The binder covers a patch of the translation initiation inhibitor YciH where a helix runs through a short loop into a strand, with neighbouring strands alongside. Small glycine and threonine residues leave backbone accessible here, and long, positively charged side chains flank them. All structures and effects described here come from a computed model of the interface, not from measurement.

Target sequence: MNHRLVYSTDHGDERRREGASAALETEARPSPDGIVRVSREKTGRRGKTVTVVRGLGGNLASIAADLRKRCGTGGTAKDGVIEIQGDHADRVVARLQEQGHQVKRSGG

Starting binder, a 75-residue minibinder: SNHRTEEELADLREVLAMFEEQAEEITEFVRALAGGGEITRSVVRRALVRWFPAYLDEDSPDLEILATMMMRRLQ

A model of the two together, with the target as the first chain:
């Protein structure tokens, strides 16, 4: 996330606005090159395949909910990363592209 | 025995947290899978295995815990 949030208190030299935007900083920071990366990974103690999305900016909880619905499976948004259970990389790439993201398949 | 592997307990806690967070979504998925038909425990079990493939298969003991919870929610 690299956008200018305006803290609307009228002060002449107002560098302190960054502190007031803490309530709005639940959003993830996008990758520097603007490319969202989707990969298949093995996870957990069972070694099962998950679809991992890295580099997305914005409200990851909302995006994860949409992806769960599209894939018909569970998933999480944690620490800047979305994990969707199962091998759904193609569907995830397509859905994120529909939403306007630049997406690259990585890691297989 | 009062000592289960901590890995098994961690897995159960993770899937329960997701179940609680996503219960409405799972309910919709169960209803879609039933296709307007009767929502049986068999349908619920199948939906849960499809929703949580990293945690459940048809033989997972935790499946019965979650299936009971989902059946109760559907009442």
């Amino acid at each position: 996330m690299n956008h200018r949030l305006v803290y609307s208190t009228d002060h002449g030299d107002e560098r302190r606005r960054e502190g007031a935007s803490a309530a709005l900083e639940t959003e993830a920071r996008p990758s520097p090159d603007g490319i969202v990366r989707v990969s298949r990974e093995k996870t957990g103690r069972r070694g099962k395949t998950v679809t991992v999305v890295r580099g997305l900016g914005g409200n990851l909880a909302s995006i994860a909910a949409d992806l769960r619905k599209r894939c018909g499976t569970g998933g999480t948004a944690k620490d800047g990363v979305i994990e969707i259970q199962g091998d759904h990389a193609d569907r995830v790439v397509a859905r994120l592209q529909e939403q306007g993201h630049q997406v690259k398949r990585s890691g297989g | 025995s009062n000592h289960r592997t901590e890995e098994e307990l961690a897995d159960l806690r993770e899937v329960l947290a997701m179940f609680e967070e996503q219960a409405e979504e799972i309910t919709e998925f169960v209803r879609a899978l039933a296709g307007g038909g009767e929502i049986t425990r068999s349908v619920v079990r199948r939906a849960l295995v499809r929703w949580f493939p990293a945690y459940l298969d048809e033989d997972s003991p935790d499946l019965e815990i979650l299936a009971t919870m989902m059946m109760r929610r559907l009442q």

The binder's first helix meets target R45 through E7, D11 and E14, target T76 through M18, and target R68 through Q22 and E25. Its second helix brings R50 and W51 to the target loop around T73, and the following P53, A54 and Y55 lie against target Q85. Each variant is built on the best design so far, the incumbent, and compared with it.

## Variant 1: W51L

In this binder, W51L is predicted to reduce binding sharply. W51, in the second helix, lies against target R68, G72, T73 and G74, while its backbone hydrogen-bonds to T73 and G74. With leucine, the model finds no reliable placement for the binder. Glycine-rich surfaces suit a broad, flat ring, and a smaller, branched side chain probably cannot cover the same area.

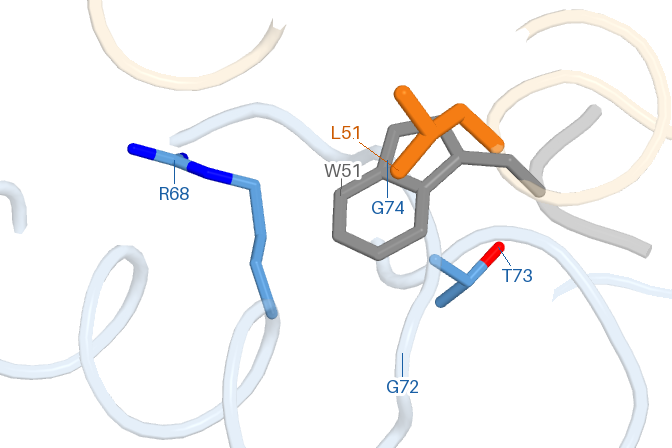
W51L beside target R68, G72, T73 and G74, with the old side chain in gray, the new one in orange and target residues in blue. These views use one predicted model apiece and draw its polar contacts as dashes; a bond that most other predictions lack is treated as absent in the text.

## Variant 2: W51T

Variant W51T, scored against the target, shows a large loss in predicted affinity. Again no dependable complex emerges. Threonine is smaller and more polar than leucine, yet both retain the backbone groups that tryptophan uses for hydrogen bonding. Those bonds presumably need the ring to hold them in position.

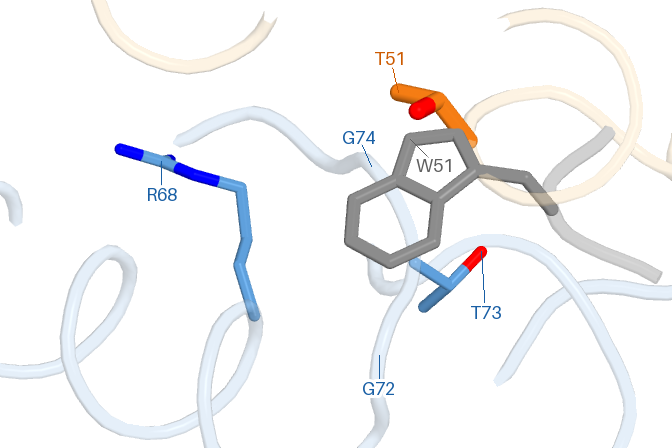
W51T with target R68, G72, T73 and G74.

## Variant 3: Q22A

Q22A probably leaves the binder holding the target far less tightly, according to the prediction. Q22, in the first helix, rests against target R68 and hydrogen-bonds to the backbone of G75. Alanine does neither and only grazes target T76.

The binder also shifts. Its A10 meets target R45 and its E21 forms a salt bridge with K78, but the E7–R45, M18–T76 and E25–R68 binder–target pairings disappear. Glutamine seems to fix the position of the whole helix.

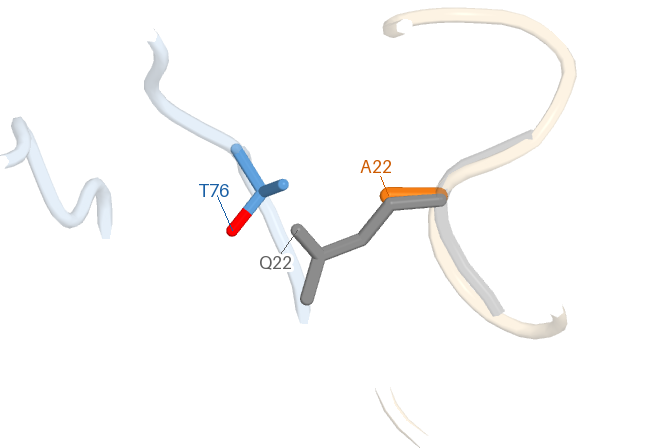
Q22A near target T76, with the old binder laid onto the new pose.

## Variant 4: Q22E

In this binder, Q22E greatly weakens modelled binding, and the pose becomes uncertain. Glutamate might look attractive beside the positive target R68, and it has nearly the shape of glutamine. However, it cannot donate a hydrogen bond. If glutamine donates one to the backbone carbonyl of G75, glutamate would leave two acceptors facing each other.

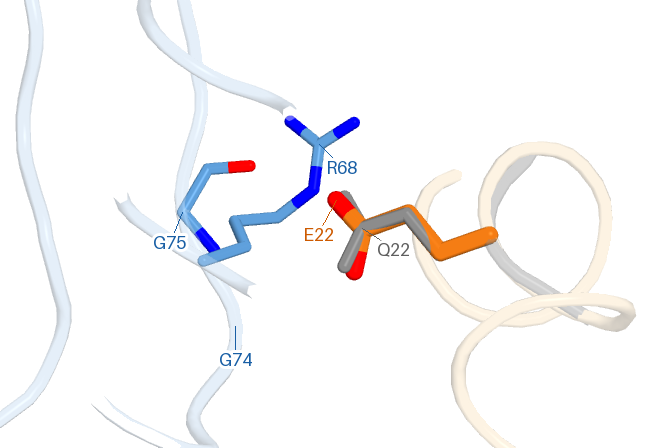
Q22E laid onto the earlier design's pose, with target R68, G74 and G75.

## Variant 5: E7I

Scoring E7I against the target gives essentially no change in predicted affinity. E7, early in the first helix, leans on target R45, whereas isoleucine makes no lasting contact. Elsewhere, binder D57 gains a salt bridge with target R46. Either the E7 contact matters little or the new bridge offsets it. The starting design remains the incumbent.

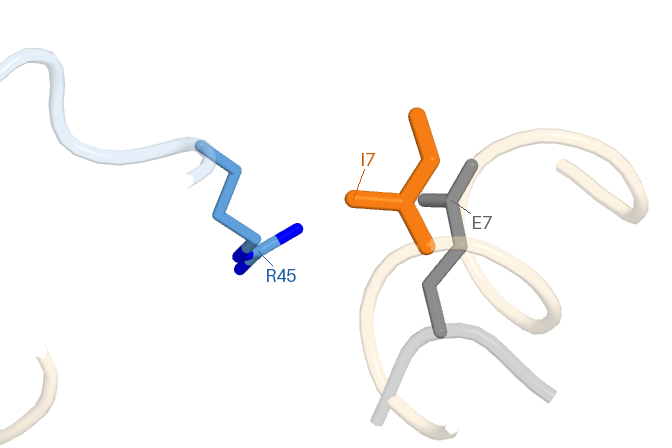
E7I near target R45.

## Variant 6: Q22V

The model suggests that Q22V leaves the binder attached much less tightly. No trustworthy pose replaces the one in which glutamine touches target R68 and G75. Valine is short, has no side-chain hydrogen-bonding group and is poorly suited to helices, any of which could contribute.

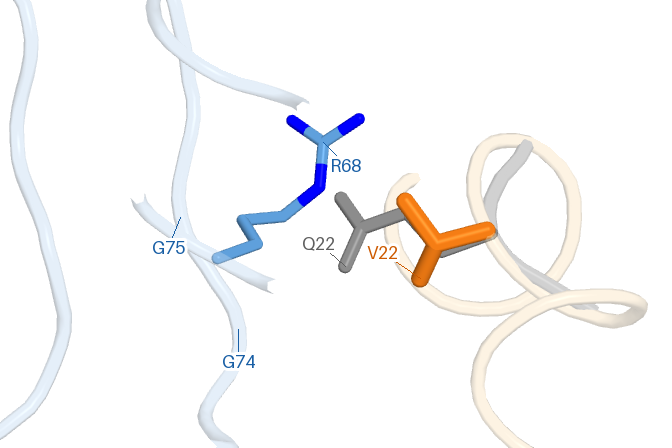
Q22V laid onto the earlier design's pose, with target R68, G74 and G75.

## Variant 7: A54L

In this binder, A54L is predicted to boost binding. A54, in the loop after the second helix, touches target Q85 and hydrogen-bonds to it through the backbone. Leucine preserves both interactions and also reaches target T43 and K48. The threonine methyl group and the lysine's hydrocarbon stem offer nonpolar surface, so the gain plausibly comes from covering what alanine cannot reach.

Binder E7 loses its contact with target R45, another hint that this pairing is dispensable. A54L is carried forward into the new incumbent.

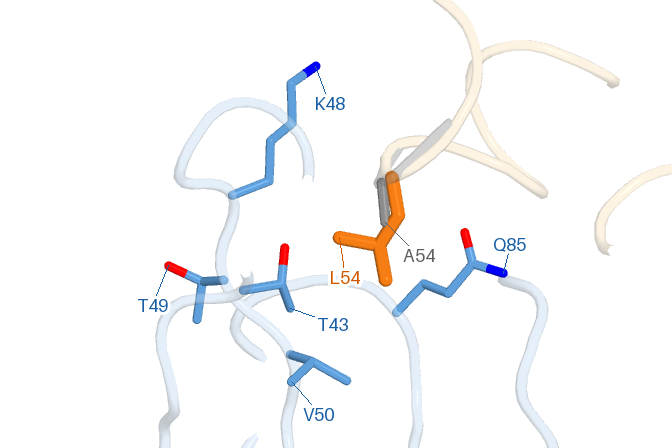
A54L with target T43, K48, T49, V50 and Q85.

## Variant 8: M18H

Variant M18H, assessed against the target, brings a steep drop in computed affinity. Methionine in the first helix rests on target T76, and so does histidine, so the contacts do not explain the result. A rigid, polar ring may simply fit this spot less well than a flexible, nonpolar chain.

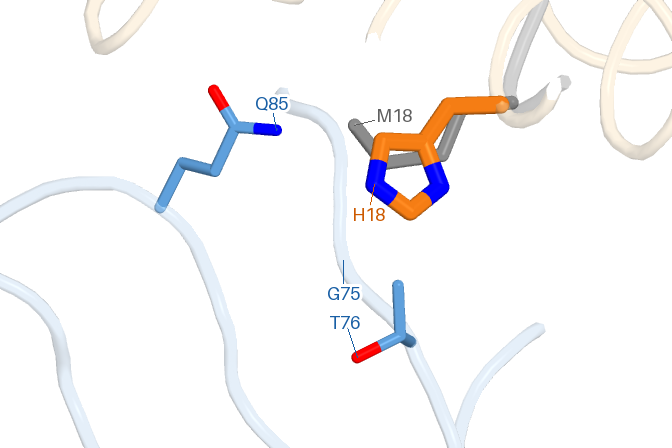
M18H with target G75, T76 and Q85.

## Variant 9: F52Y

F52Y is expected to leave the binder gripping the target less tightly. F52, at the start of the binder loop, only brushes target Q85, and tyrosine brushes G74 as well. Such faint contacts give no clear reason for the loss. One possibility is that the added hydroxyl sits awkwardly where the ring supports the loop.

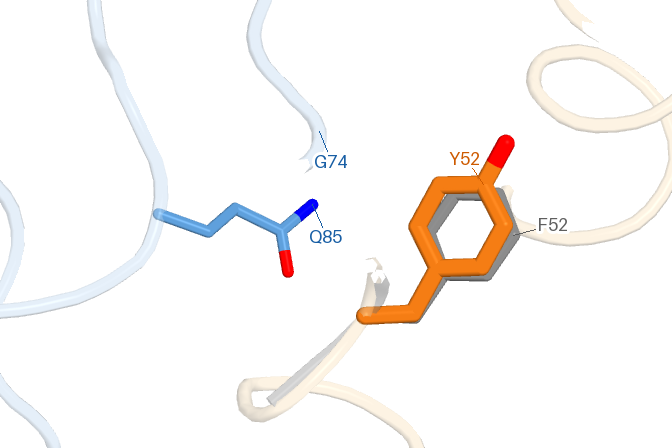
F52Y with target G74 and Q85.

## Variant 10: Y55E

In this binder, Y55E cuts predicted binding substantially. In the incumbent, loop residue Y55 lies against target R45 and Q85. Glutamate turns instead to target K48, touching it and forming a salt bridge, and the binder moves.

Binder E7 and D11 now pair with target R46, and E14 hydrogen-bonds to the backbone of R45. Meanwhile M18 leaves target T76, and Q22 loses both R68 and G75. The new charge pairs apparently cannot make up for dislodging the middle of the first helix.

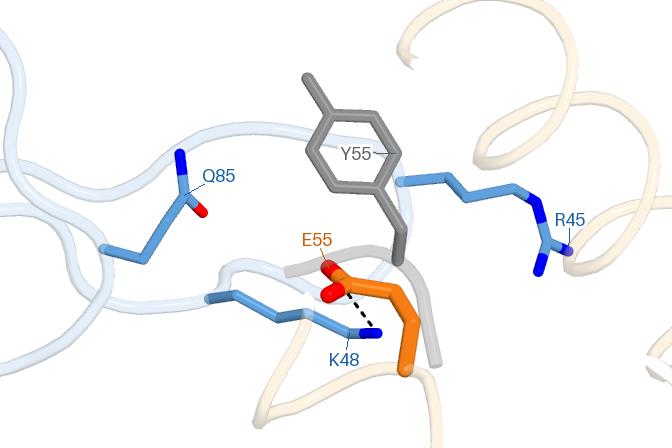
Y55E with target R45, K48 and Q85.

## Variant 11: Q22M

Variant Q22M, scored against the target, suffers a large loss in modelled affinity. Methionine has roughly the reach of glutamine and could in principle lie along target R68, yet the complex has no convincing pose. Length alone seems insufficient. What alanine, glutamate, valine and methionine all lack is an amide to offer the backbone of G75.

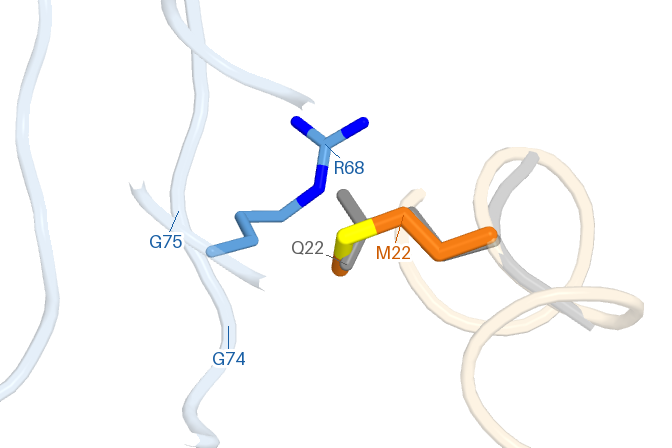
Q22M laid onto the earlier design's pose, with target R68, G74 and G75.

## Variant 12: Y55H

Probably, Y55H leaves the binder holding the target more tightly, as the model sees it. Where tyrosine lies against target R45 and Q85, histidine forms a hydrogen bond to Q85. Binder M18 gains contact with target G75, while binder E14 gives up its salt bridge with R45.

A compact ring that can donate or accept a hydrogen bond suits a glutamine partner. Unlike glutamate at this position, it keeps Q85 engaged and the first helix seated, which may explain the gain. The incumbent now carries A54L+Y55H.

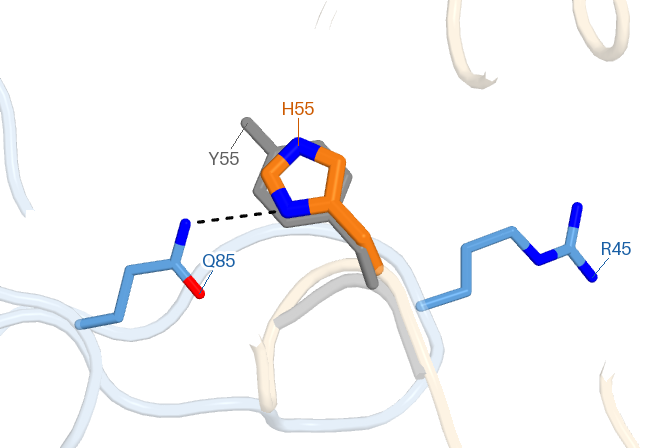
Y55H with target R45 and Q85.

## Variant 13: F52L

In this binder, F52L markedly reduces computed binding. Leucine skims target K48 instead of Q85, but the telling changes lie elsewhere. Binder P53 and L54 lose their backbone hydrogen bonds to target K48 and Q85 respectively, and M18 loses T76, while H55 picks up target R46. Phenylalanine therefore seems to position its neighbours, although it hardly meets the target itself.

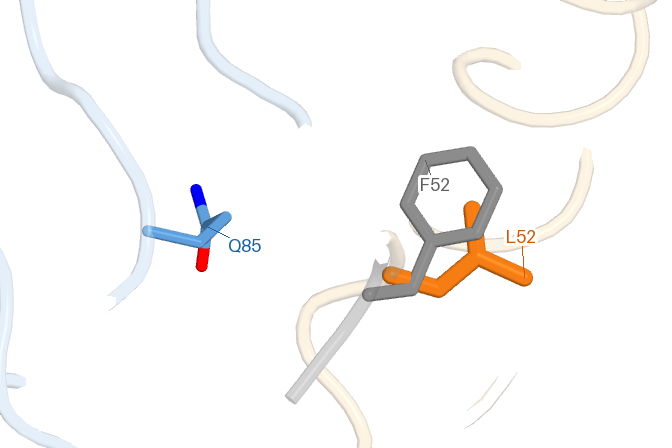
F52L near target Q85.

## Variant 14: L54Q

Set against the target, variant L54Q shows a major loss in predicted affinity. In the incumbent, L54 nestles among target T43, K48, V50 and Q85, with its backbone bonded to Q85. Glutamine keeps only K48 of these partners, adding hydrogen bonds to it and to the backbone of T49.

The binder slides, bringing its A10 and E14 to the target's G44–R45 stretch while M18 leaves G75 and T76 and Q22 comes off R68. Together with the gain over alanine, this suggests that position 54 needs nonpolar bulk more than extra hydrogen bonds.

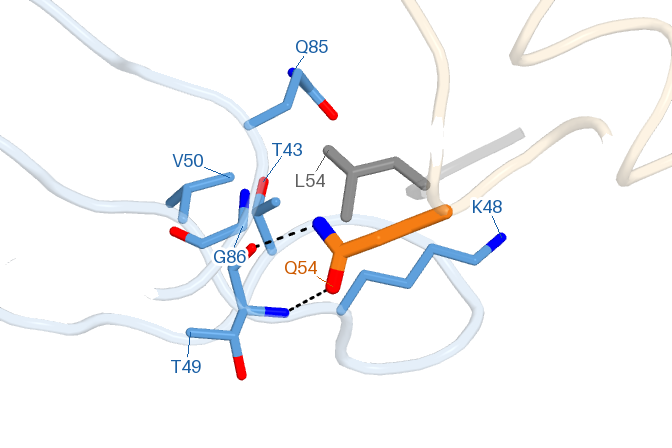
L54Q with target T43, K48, T49, V50, Q85 and G86.

## Variant 15: F52N

By prediction, F52N leaves the binder attached far less tightly, with no well-defined pose. Losing a faint touch on target Q85 hardly accounts for that. Small, polar asparagine more likely fails to support the binder loop. Tyrosine, which keeps the ring, does less harm than leucine or asparagine, consistent with a need for phenylalanine's shape and nonpolar character.

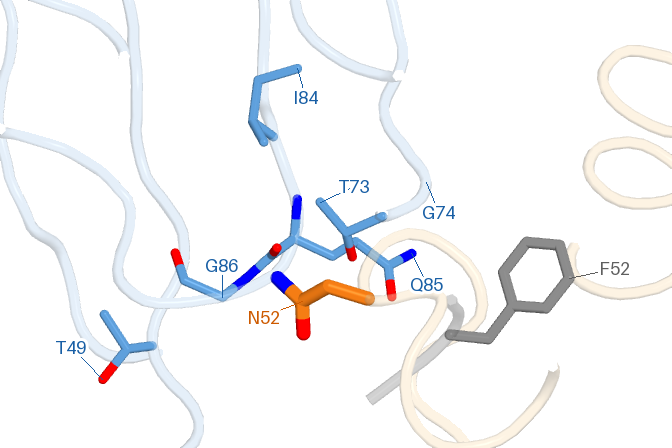
F52N laid onto the earlier design's pose, with target T49, T73, G74, I84, Q85 and G86.

## Variant 16: Q22E

In this binder, now carrying L54 and H55, Q22E again lowers predicted binding severely. The contacts of Q22 with target R68 and G75 give way to a complex the model cannot place with confidence. The improved loop evidently does not compensate for losing the amide.

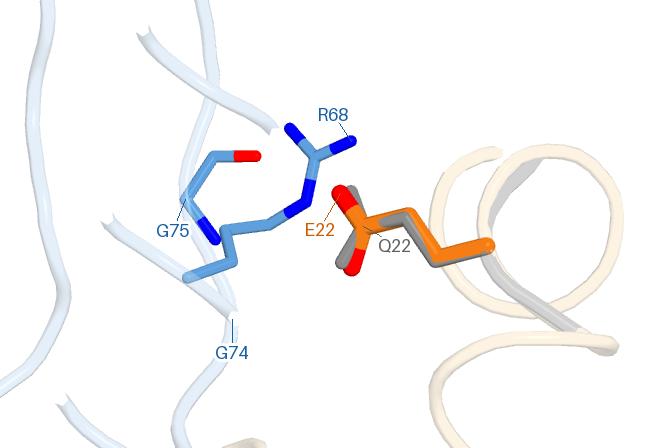
Q22E laid onto the earlier design's pose, beside target R68, G74 and G75.

## Variant 17: D57Q

Variant D57Q, scored against the target, shows about the same computed affinity. Loop residue D57 has no persistent target partner in the incumbent, and glutamine only glances off target R46 and K48. Removing a negative charge near these basic residues appears to cost little, and the substitution is not kept.

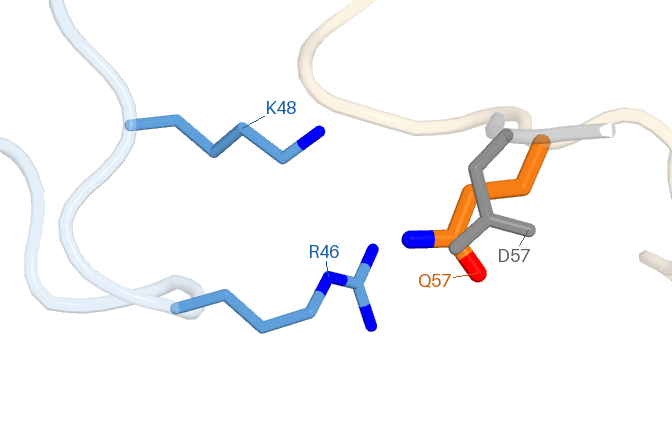
D57Q with target R46 and K48.

## Variant 18: F29K

F29K is predicted to leave the binder holding the target much less tightly. F29, in the first helix, rests on target G72, which binder W51 also covers. With lysine, no credible pose remains. It removes a flat, nonpolar face and brings positive charge near target K69, and it may also disturb the binder's own packing.

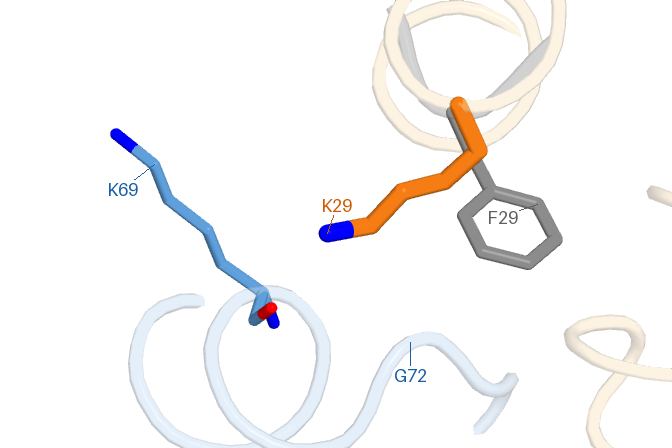
F29K laid onto the earlier design's pose, with target K69 and G72.

## What the target wants

The best design overall is A54L+Y55H. Its modelled interface is confident, and its predicted binding is far better than that of the starting design.

Final binder: SNHRTEEELADLREVLAMFEEQAEEITEFVRALAGGGEITRSVVRRALVRWFPLHLDEDSPDLEILATMMMRRLQ

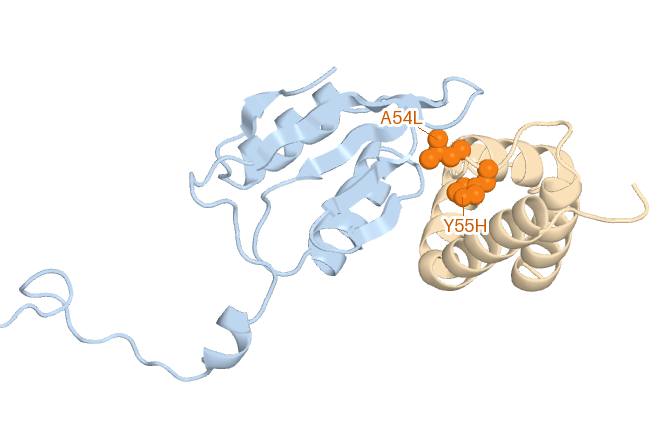
The whole final complex, with the target in pale blue, the binder in pale orange and the side chains that differ from the start as orange spheres.

The predictions favor broad aromatic side chains over the target's glycine-rich loop: binder W51 across R68 and G72–G74, and F29 on G72. Along the first helix, they favor flexible, nonpolar M18 on target G75 and T76, and the amide of Q22 beside R68 and the G75 backbone. The salt bridge from binder E25 to R68 and the backbone bond from binder R50 to T73 are also present, though neither residue is varied here.

In the binder loop, the predictions favor nonpolar bulk at 54, where leucine covers target T43, K48, V50 and Q85, and a compact hydrogen-bonding ring at 55, where histidine meets Q85. Binder P53 adds a backbone bond to target K48 and rests on Q85, and phenylalanine is preferred at 52, probably as a support. Positions 7 and 57 tolerate the substitutions tried.

The changes to avoid, on these predictions, are shrinking W51, replacing Q22 or F52, and putting histidine at 18, lysine at 29, glutamine at 54 or glutamate at 55. New salt bridges to the target's flanking arginines and lysines look like a poor trade when they come with a shift that pulls the first helix away from R68, G75 and T76.